The target is a bacterial Dabb family protein.

Target sequence: MIQHVVVWKFKEGTEDLQNQFVEGLKGLVGQIDGIRSLHVGRNENPNETYDVSLVMEFDNMEDLSSYANDPRHLAVAKIAKENAEVRACVDFTI

Starting minibinder sequence: SRAEHDRITEEVKAEMSGELKRRQAEVIEEFARTGDPELFKERAFAVLMEVNNKFTAILRARGVPASESVYDAIFDMFDYVQDLIEYVIKLAQ

Predicted starting complex, target first:
Amino acid sequence: MIQHVVVWKFKEGTEDLQNQFVEGLKGLVGQIDGIRSLHVGRNENPNETYDVSLVMEFDNMEDLSSYANDPRHLAVAKIAKENAEVRACVDFTI
Amino acid sequence: SRAEHDRITEEVKAEMSGELKRRQAEVIEEFARTGDPELFKERAFAVLMEVNNKFTAILRARGVPASESVYDAIFDMFDYVQDLIEYVIKLAQ
Repeated sequence: MIQHVVVWKFKEGTEDLQNQFVEGLKGLVGQIDGIRSLHVGRNENPNETYDVSLVMEFDNMEDLSSYANDPRHLAVAKIAKENAEVRACVDFTI
Repeated sequence: SRAEHDRITEEVKAEMSGELKRRQAEVIEEFARTGDPELFKERAFAVLMEVNNKFTAILRARGVPASESVYDAIFDMFDYVQDLIEYVIKLAQ
């Protein structure tokens, strides 16, 4: 089981785009086969500086790669590509 | 080295971009016959997905790690296809 963990820092004033990004990612569940689970949301802790995080589960690295390259994911991911300043990602096995 | 990995990435990106353009021309010819814009979009993105999978597989086989350059290349090819779809459909209207 692959855990796909990502954290983003977004540009100032992008709260609406962050909401669109979060909702867009949620919308991929059931559209893209291989997404076993998704937890995504905006930061609630005022003492932390990053803005959005997700944890996704895939059966294997092949399913993660297929999701990563899916045009439906790329359309949503473009919001972060254009508006996030920092992206950190770790993919690990449990 | 980082510089060697970036050079390999650009080499493979150039090859994949050429393949992508050639295959998209075939999809456009199909669209000219069918007149079906939804089929055109589906086919164009299917080709993009195949090319992107091949791109990353080639880089992995050559020992090139994930990087900002690889990430940028994937989005460049996505943007190209998205713009092409919009342009071709607009011309058909």

All structures and outcomes described here are computed predictions, and none has been measured in an experiment.

## Candidate 1: F75I

What happens when Phe75, on the binder's third helix, becomes isoleucine?

Prediction: The modelled interaction gets much weaker. Phe75 lies against target residues Leu74, Ala77, Lys78 and Lys81. With isoleucine, the binder cannot be placed reliably, so the new contacts are unknown. A shorter, branched side chain probably cannot cover the same surface as the ring. The starting design remains the running best.

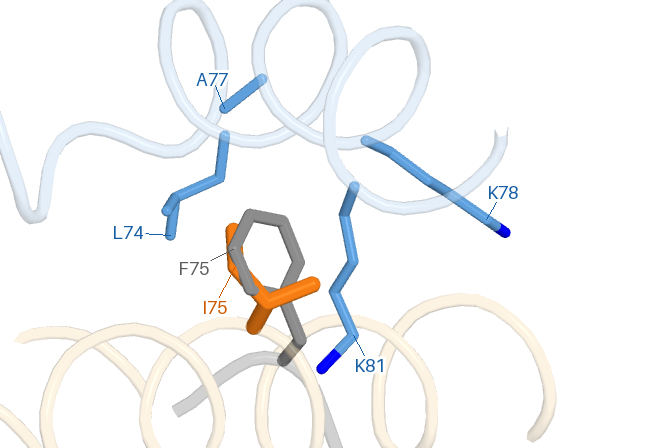
F75I beside target Leu74, Ala77, Lys78 and Lys81, with the old side chain in gray, the new one in orange and the target's residues in blue. These views use one predicted model apiece and draw its polar contacts as dashes; a bond that most other predictions lack is treated as absent in the text.

## Candidate 2: F78V

How does the binder fare with valine in place of Phe78, on the same helix?

Prediction: It is predicted to bind far worse. Phe78 covers a nonpolar patch formed by the target's Pro71, Leu74 and Ala75. The valine variant gives no dependable arrangement of the complex to inspect, but valine may simply be too small to span that patch. Phe78 stays.

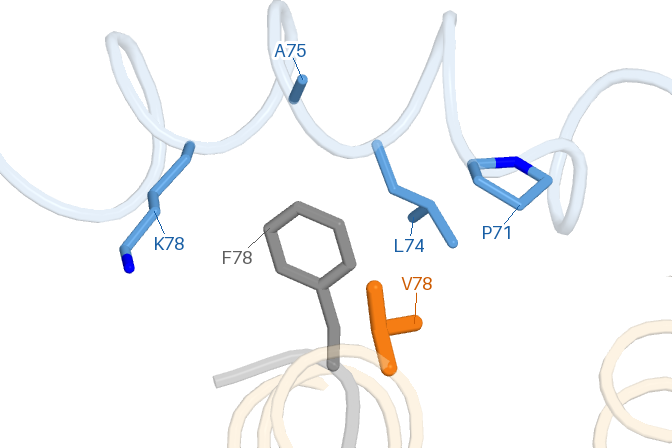
F78V with target Pro71, Leu74, Ala75 and Lys78.

## Candidate 3: F45N

What is the effect of exchanging Phe45, on the binder's second helix, for asparagine?

Prediction: The mutation is expected to help. Both side chains rest against target Pro71, so the contacts alone do not explain the gain. One possibility is that this spot is partly exposed to water and suits a compact amide better than a large nonpolar ring. F45N is carried forward in the new running best.

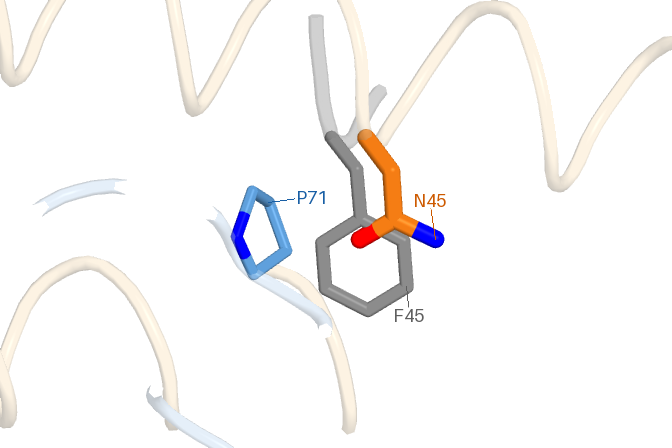
F45N next to target Pro71.

## Candidate 4: F75Q

What follows if glutamine takes the place of binder Phe75?

Prediction: The predicted effect is negative. Gln75 still meets target Lys81 but gives up the ring's contacts with Leu74, Ala77 and Lys78. The binder's Tyr71 also loses its contact with target Lys81. A flexible polar side chain seems a poor substitute for a broad nonpolar face here, and the mutation is dropped.

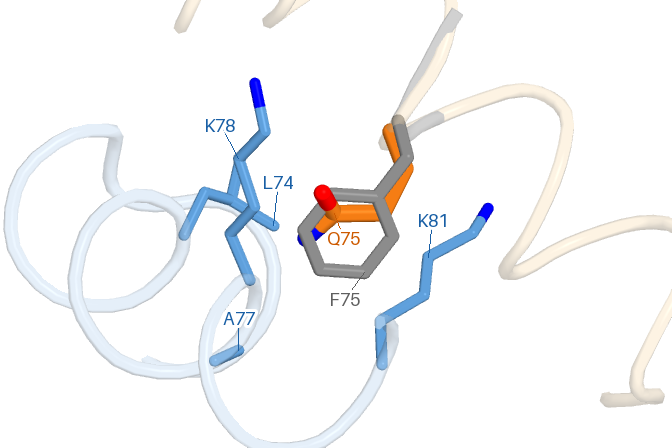
F75Q among target Leu74, Ala77, Lys78 and Lys81.

## Candidate 5: F78M

How does methionine compare with phenylalanine at binder position 78?

Prediction: This candidate is predicted to bind much worse than the running best. Met78 keeps the contact with target Leu74 but loses those with Pro71 and Ala75. Methionine is long and hydrophobic, so the result suggests that the patch also calls for the width or rigidity of a ring. The running best keeps Phe78.

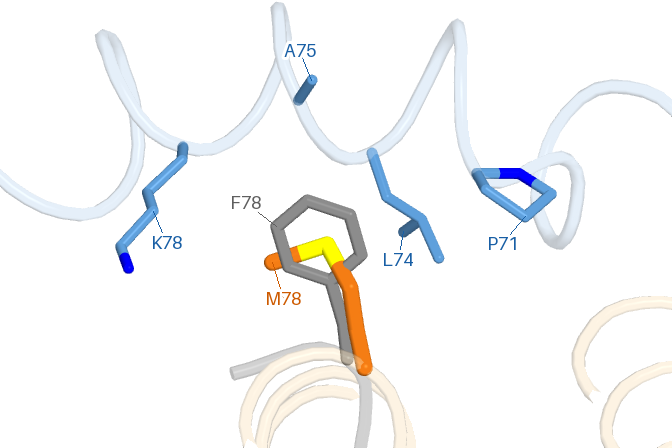
F78M alongside target Pro71, Leu74, Ala75 and Lys78.

## Candidate 6: M49A

What does replacing Met49 with alanine do on the binder's second helix?

Prediction: The modelled interaction gets stronger. Met49 reaches target Ser66, Asp70 and Pro71, whereas Ala49 touches only Pro71. Nearby, binder Asn52 gains a hydrogen bond to the backbone of target Asn69. Removing a bulky nonpolar group from beside the polar serine and aspartate may let the helix settle more comfortably. M49A is kept, making the running best F45N/M49A.

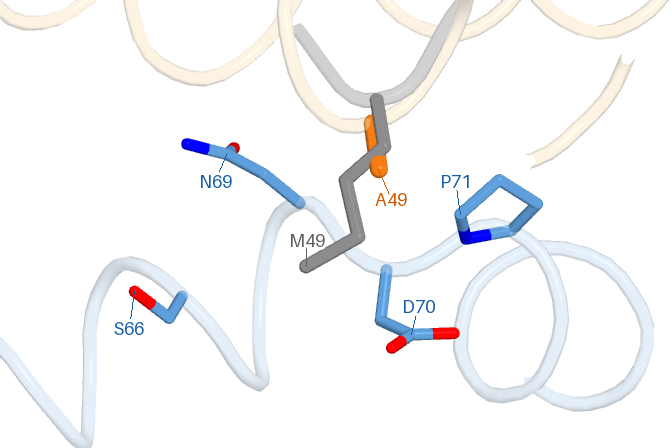
M49A with target Ser66, Asn69, Asp70 and Pro71.

## Candidate 7: N45S

Which way does the result move when binder Asn45 becomes serine?

Prediction: The change is expected to hurt. Asn45 sits against target Pro71, while the shorter serine only grazes it. Both side chains are polar, so the loss of reach is the likelier cause. Asn45 is retained.

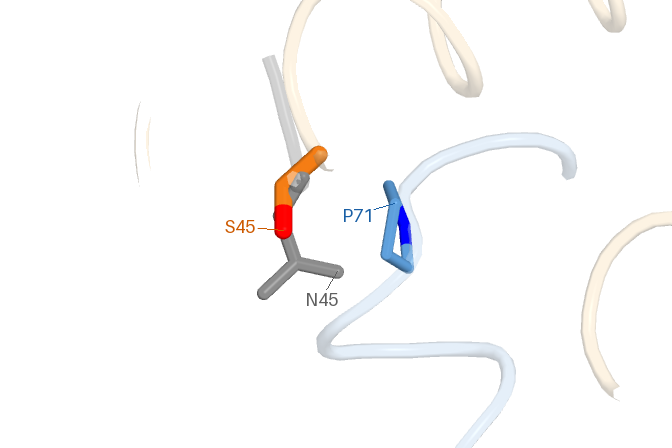
N45S beside target Pro71.

## Candidate 8: F78L

What if binder Phe78 becomes leucine?

Prediction: The predicted effect is strongly negative. Leu78 contacts target Pro71 and Leu74 but no longer reaches Ala75. Valine, methionine and leucine all fall well short of phenylalanine, which suggests that hydrophobic character is not enough without the ring's size and flat shape. The running best is unchanged.

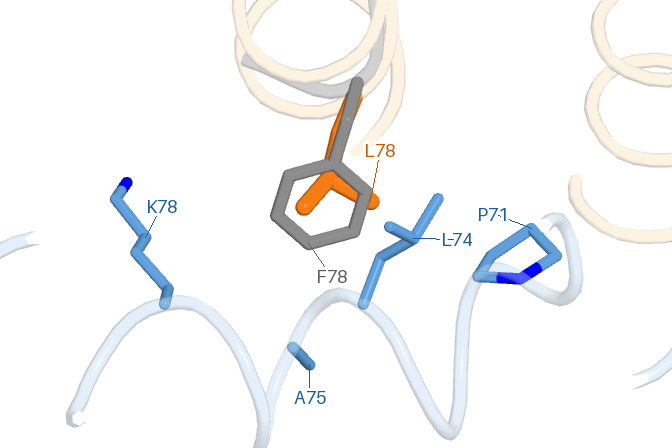
F78L near target Pro71, Leu74, Ala75 and Lys78.

## Candidate 9: L48I

How does the binder respond when Leu48, on its second helix, becomes isoleucine?

Prediction: It is predicted to bind worse. Leu48 leans on target Pro71, which Ile48 hardly reaches. Elsewhere, binder Asn52 trades its hydrogen bond to the backbone of target Asn69 for one from its own backbone to that residue, and binder Thr56 gains a hydrogen bond to target Ser65. Isoleucine branches closer to the main chain, and the new bonds apparently do not offset its looser fit. Leu48 stays.

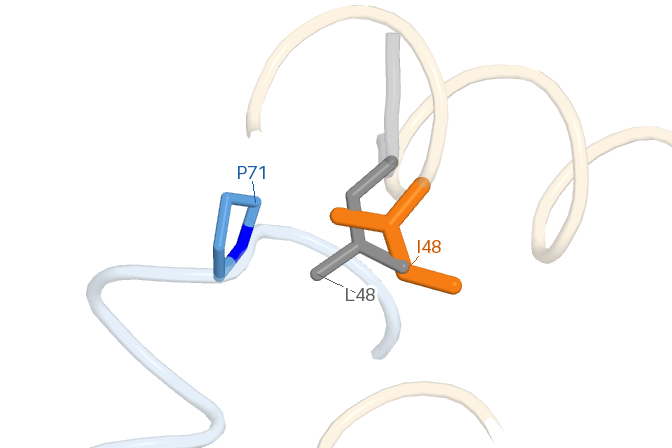
L48I next to target Pro71.

## Candidate 10: T56N

What comes of putting asparagine in place of Thr56, farther along the binder's second helix?

Prediction: The modelled interaction becomes far weaker. Threonine and asparagine each form a hydrogen bond to target Asn69, so the contacts leave this large drop unexplained. Keeping a hydrogen-bond partner does not guarantee the same outcome. The running best holds on to Thr56.

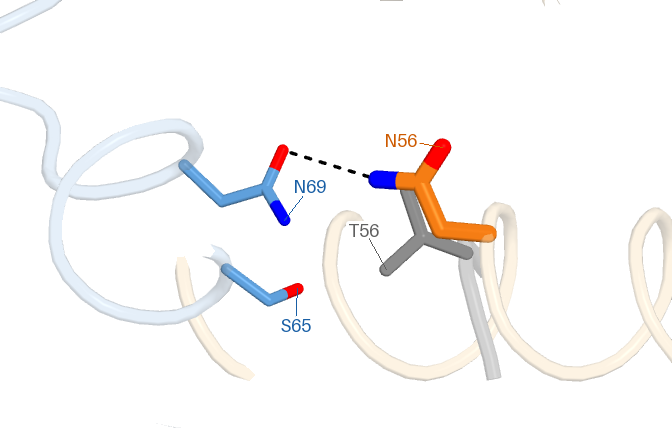
T56N with target Ser65 and Asn69.

## Candidate 11: F75S

How does serine perform in place of binder Phe75?

Prediction: It is expected to hurt a great deal. Ser75 contacts only target Lys81, losing Leu74, Ala77 and Lys78. Together with the isoleucine and glutamine results, this points to a need for a large nonpolar surface. Lysine is charged at its tip, but its hydrocarbon stem can lie against a ring much as leucine and alanine do. Phe75 is kept.

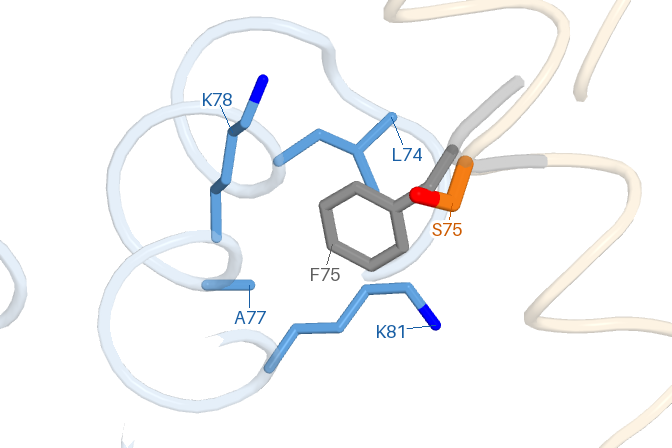
F75S alongside target Leu74, Ala77, Lys78 and Lys81.

## Candidate 12: R60Y

What happens when Arg60, on the binder's second helix, is changed to tyrosine?

Prediction: The predicted effect is roughly neutral. Arg60 only brushes target Ser65, and Tyr60 makes no consistent contact with the target. The position seems to lie at the fringe of the interface, where exchanging a charge for an aromatic ring matters little. The mutation is not carried forward.

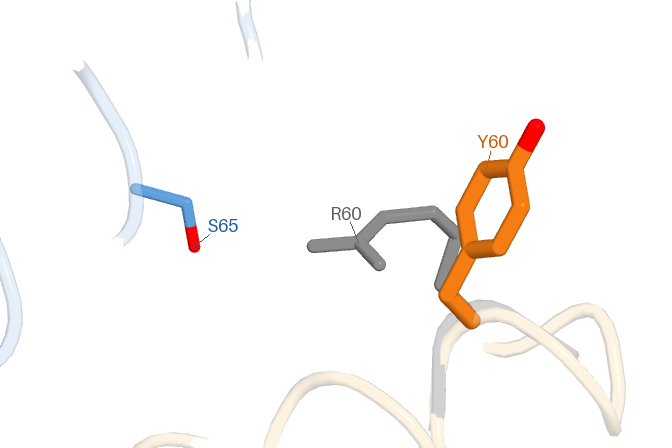
R60Y shown with target Ser65.

## Candidate 13: Y71F

What is the result of turning Tyr71, on the binder's third helix, into phenylalanine?

Prediction: The modelled interaction stays about as strong. Tyr71 lies against target Lys81, whereas Phe71 makes just a glancing contact with Arg87, on a target strand. The tyrosine hydroxyl therefore appears to add little. Since both residues are aromatic, the comparison does not test the ring itself. Tyr71 remains in the running best.

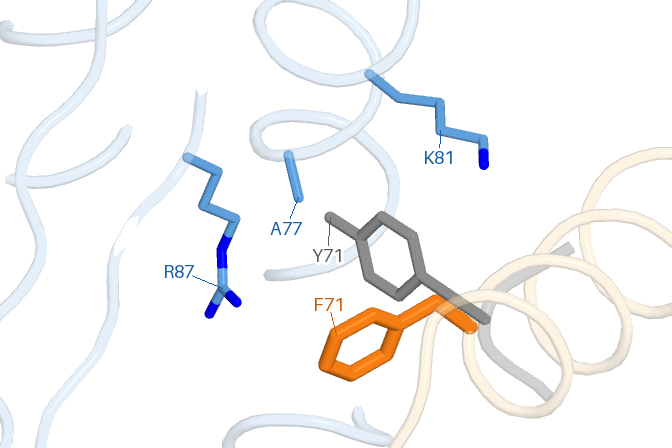
Y71F with target Ala77, Lys81 and Arg87.

## Candidate 14: N52Y

How does the design fare with tyrosine replacing Asn52 on the binder's second helix?

Prediction: It is predicted to bind far worse. Tyr52 still rests against target Asn69 and also reaches Leu74, but the hydrogen bond to the Asn69 backbone disappears. The much larger ring may crowd this part of the interface, so an added contact need not mean a better fit. The mutation is set aside.

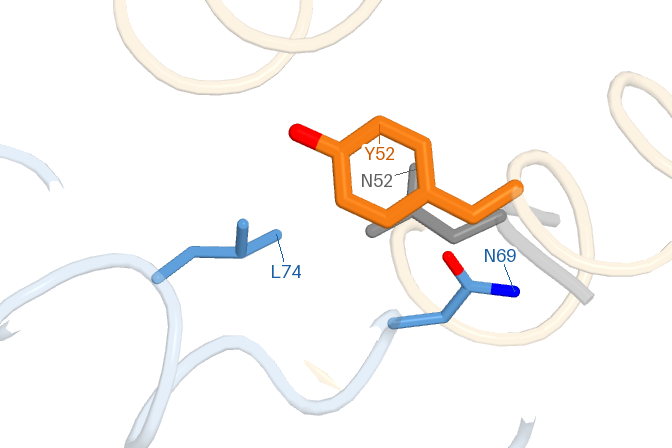
N52Y beside target Asn69 and Leu74.

## Candidate 15: N45F

With Ala49 now in the binder, what does returning Asn45 to phenylalanine do?

Prediction: The modelled interaction gets weaker. Either residue contacts target Pro71, so again the contacts offer no clear reason. The result agrees with the earlier comparison: asparagine is favored over phenylalanine whether binder position 49 holds methionine or alanine. The running best is still F45N/M49A.

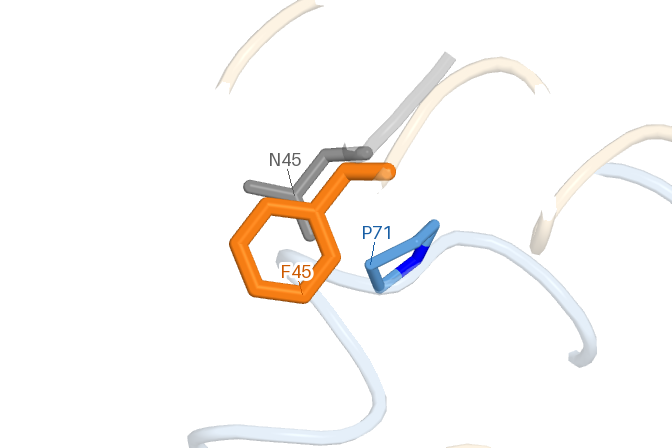
N45F near target Pro71.

## Candidate 16: N52L

What if leucine replaces binder Asn52?

Prediction: The predicted effect is positive. Leu52 stays against target Asn69, although its side chain cannot form the hydrogen bond to that residue's backbone. Leucine is close to asparagine in shape and may fill the same space without the cost of pulling a polar group out of water. This also suggests that tyrosine's difficulty comes from bulk more than from the missing bond. N52L joins the running best.

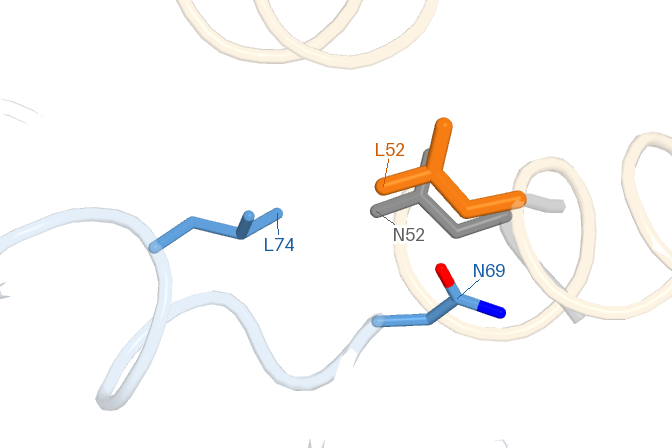
N52L with target Asn69 and Leu74.

## Candidate 17: I74T

How does threonine compare with Ile74 on the binder's third helix?

Prediction: The candidate is predicted to bind about as well as the running best. Both side chains touch the target's Leu74. Threonine branches at the same point as isoleucine and retains a methyl group, which may be enough for this contact. With no clear gain, the binder keeps Ile74.

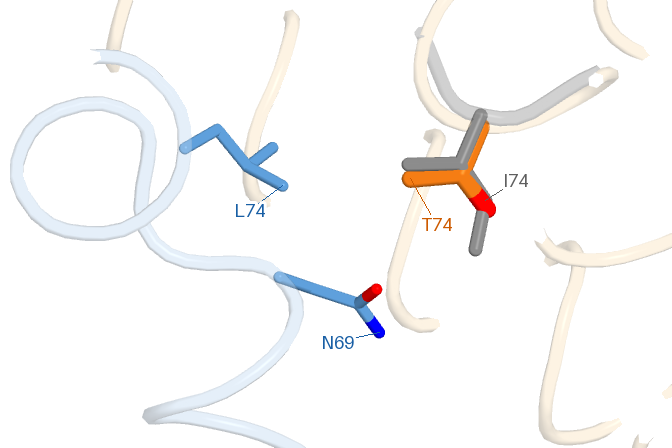
I74T alongside target Asn69 and Leu74.

## The overall best

The best design of the series is candidate 16, which carries F45N/M49A/N52L, all on the binder's second helix. It is predicted to bind far better than the starting design, and its interface is modelled with confidence.

Final sequence: SRAEHDRITEEVKAEMSGELKRRQAEVIEEFARTGDPELFKERANAVLAEVLNKFTAILRARGVPASESVYDAIFDMFDYVQDLIEYVIKLAQ

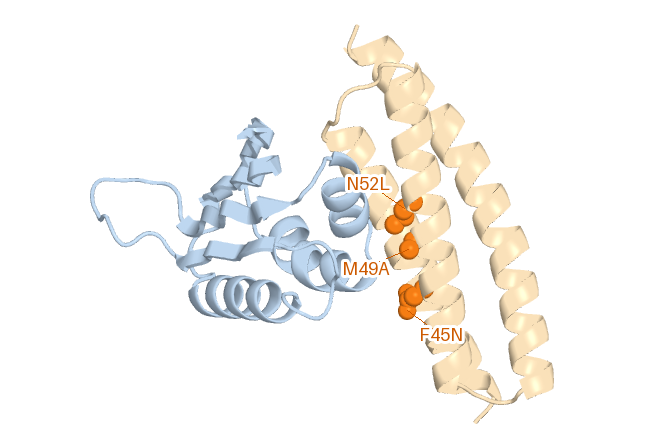
The whole final complex, with the target in pale blue, the binder in pale orange and the side chains of F45N/M49A/N52L as orange spheres.

## What this target wants from a binder

The predictions favor phenylalanine at binder positions 75 and 78, on the third helix. Phe75 covers target Leu74, Ala77, Lys78 and Lys81, while Phe78 covers target Pro71, Leu74 and Ala75. Every replacement tried, polar or aliphatic, is expected to hurt, though other aromatic residues are untested. Beside these rings, binder Asp72 and Asp79 form salt bridges with target Lys81 and Lys78, respectively, but no candidate tests their contribution.

On the binder's second helix, the predictions favor small or medium side chains of particular shapes. Asn45, Leu48 and Ala49 gather around target Pro71. Binder Leu52 rests against target Asn69, to which binder Asn53 and Thr56 form hydrogen bonds. The modelled results argue against the bulk of phenylalanine at 45, methionine at 49 and especially tyrosine at 52. They also disfavor serine at 45 and isoleucine at 48, which loosen the contact with target Pro71, and strongly disfavor asparagine at 56.

Binder positions 60, 71 and 74 each tolerate the substitution tried. Overall, the predictions favor broad rings over the target's nonpolar patch, supported by compact, closely fitting side chains around its Asn69 and Pro71.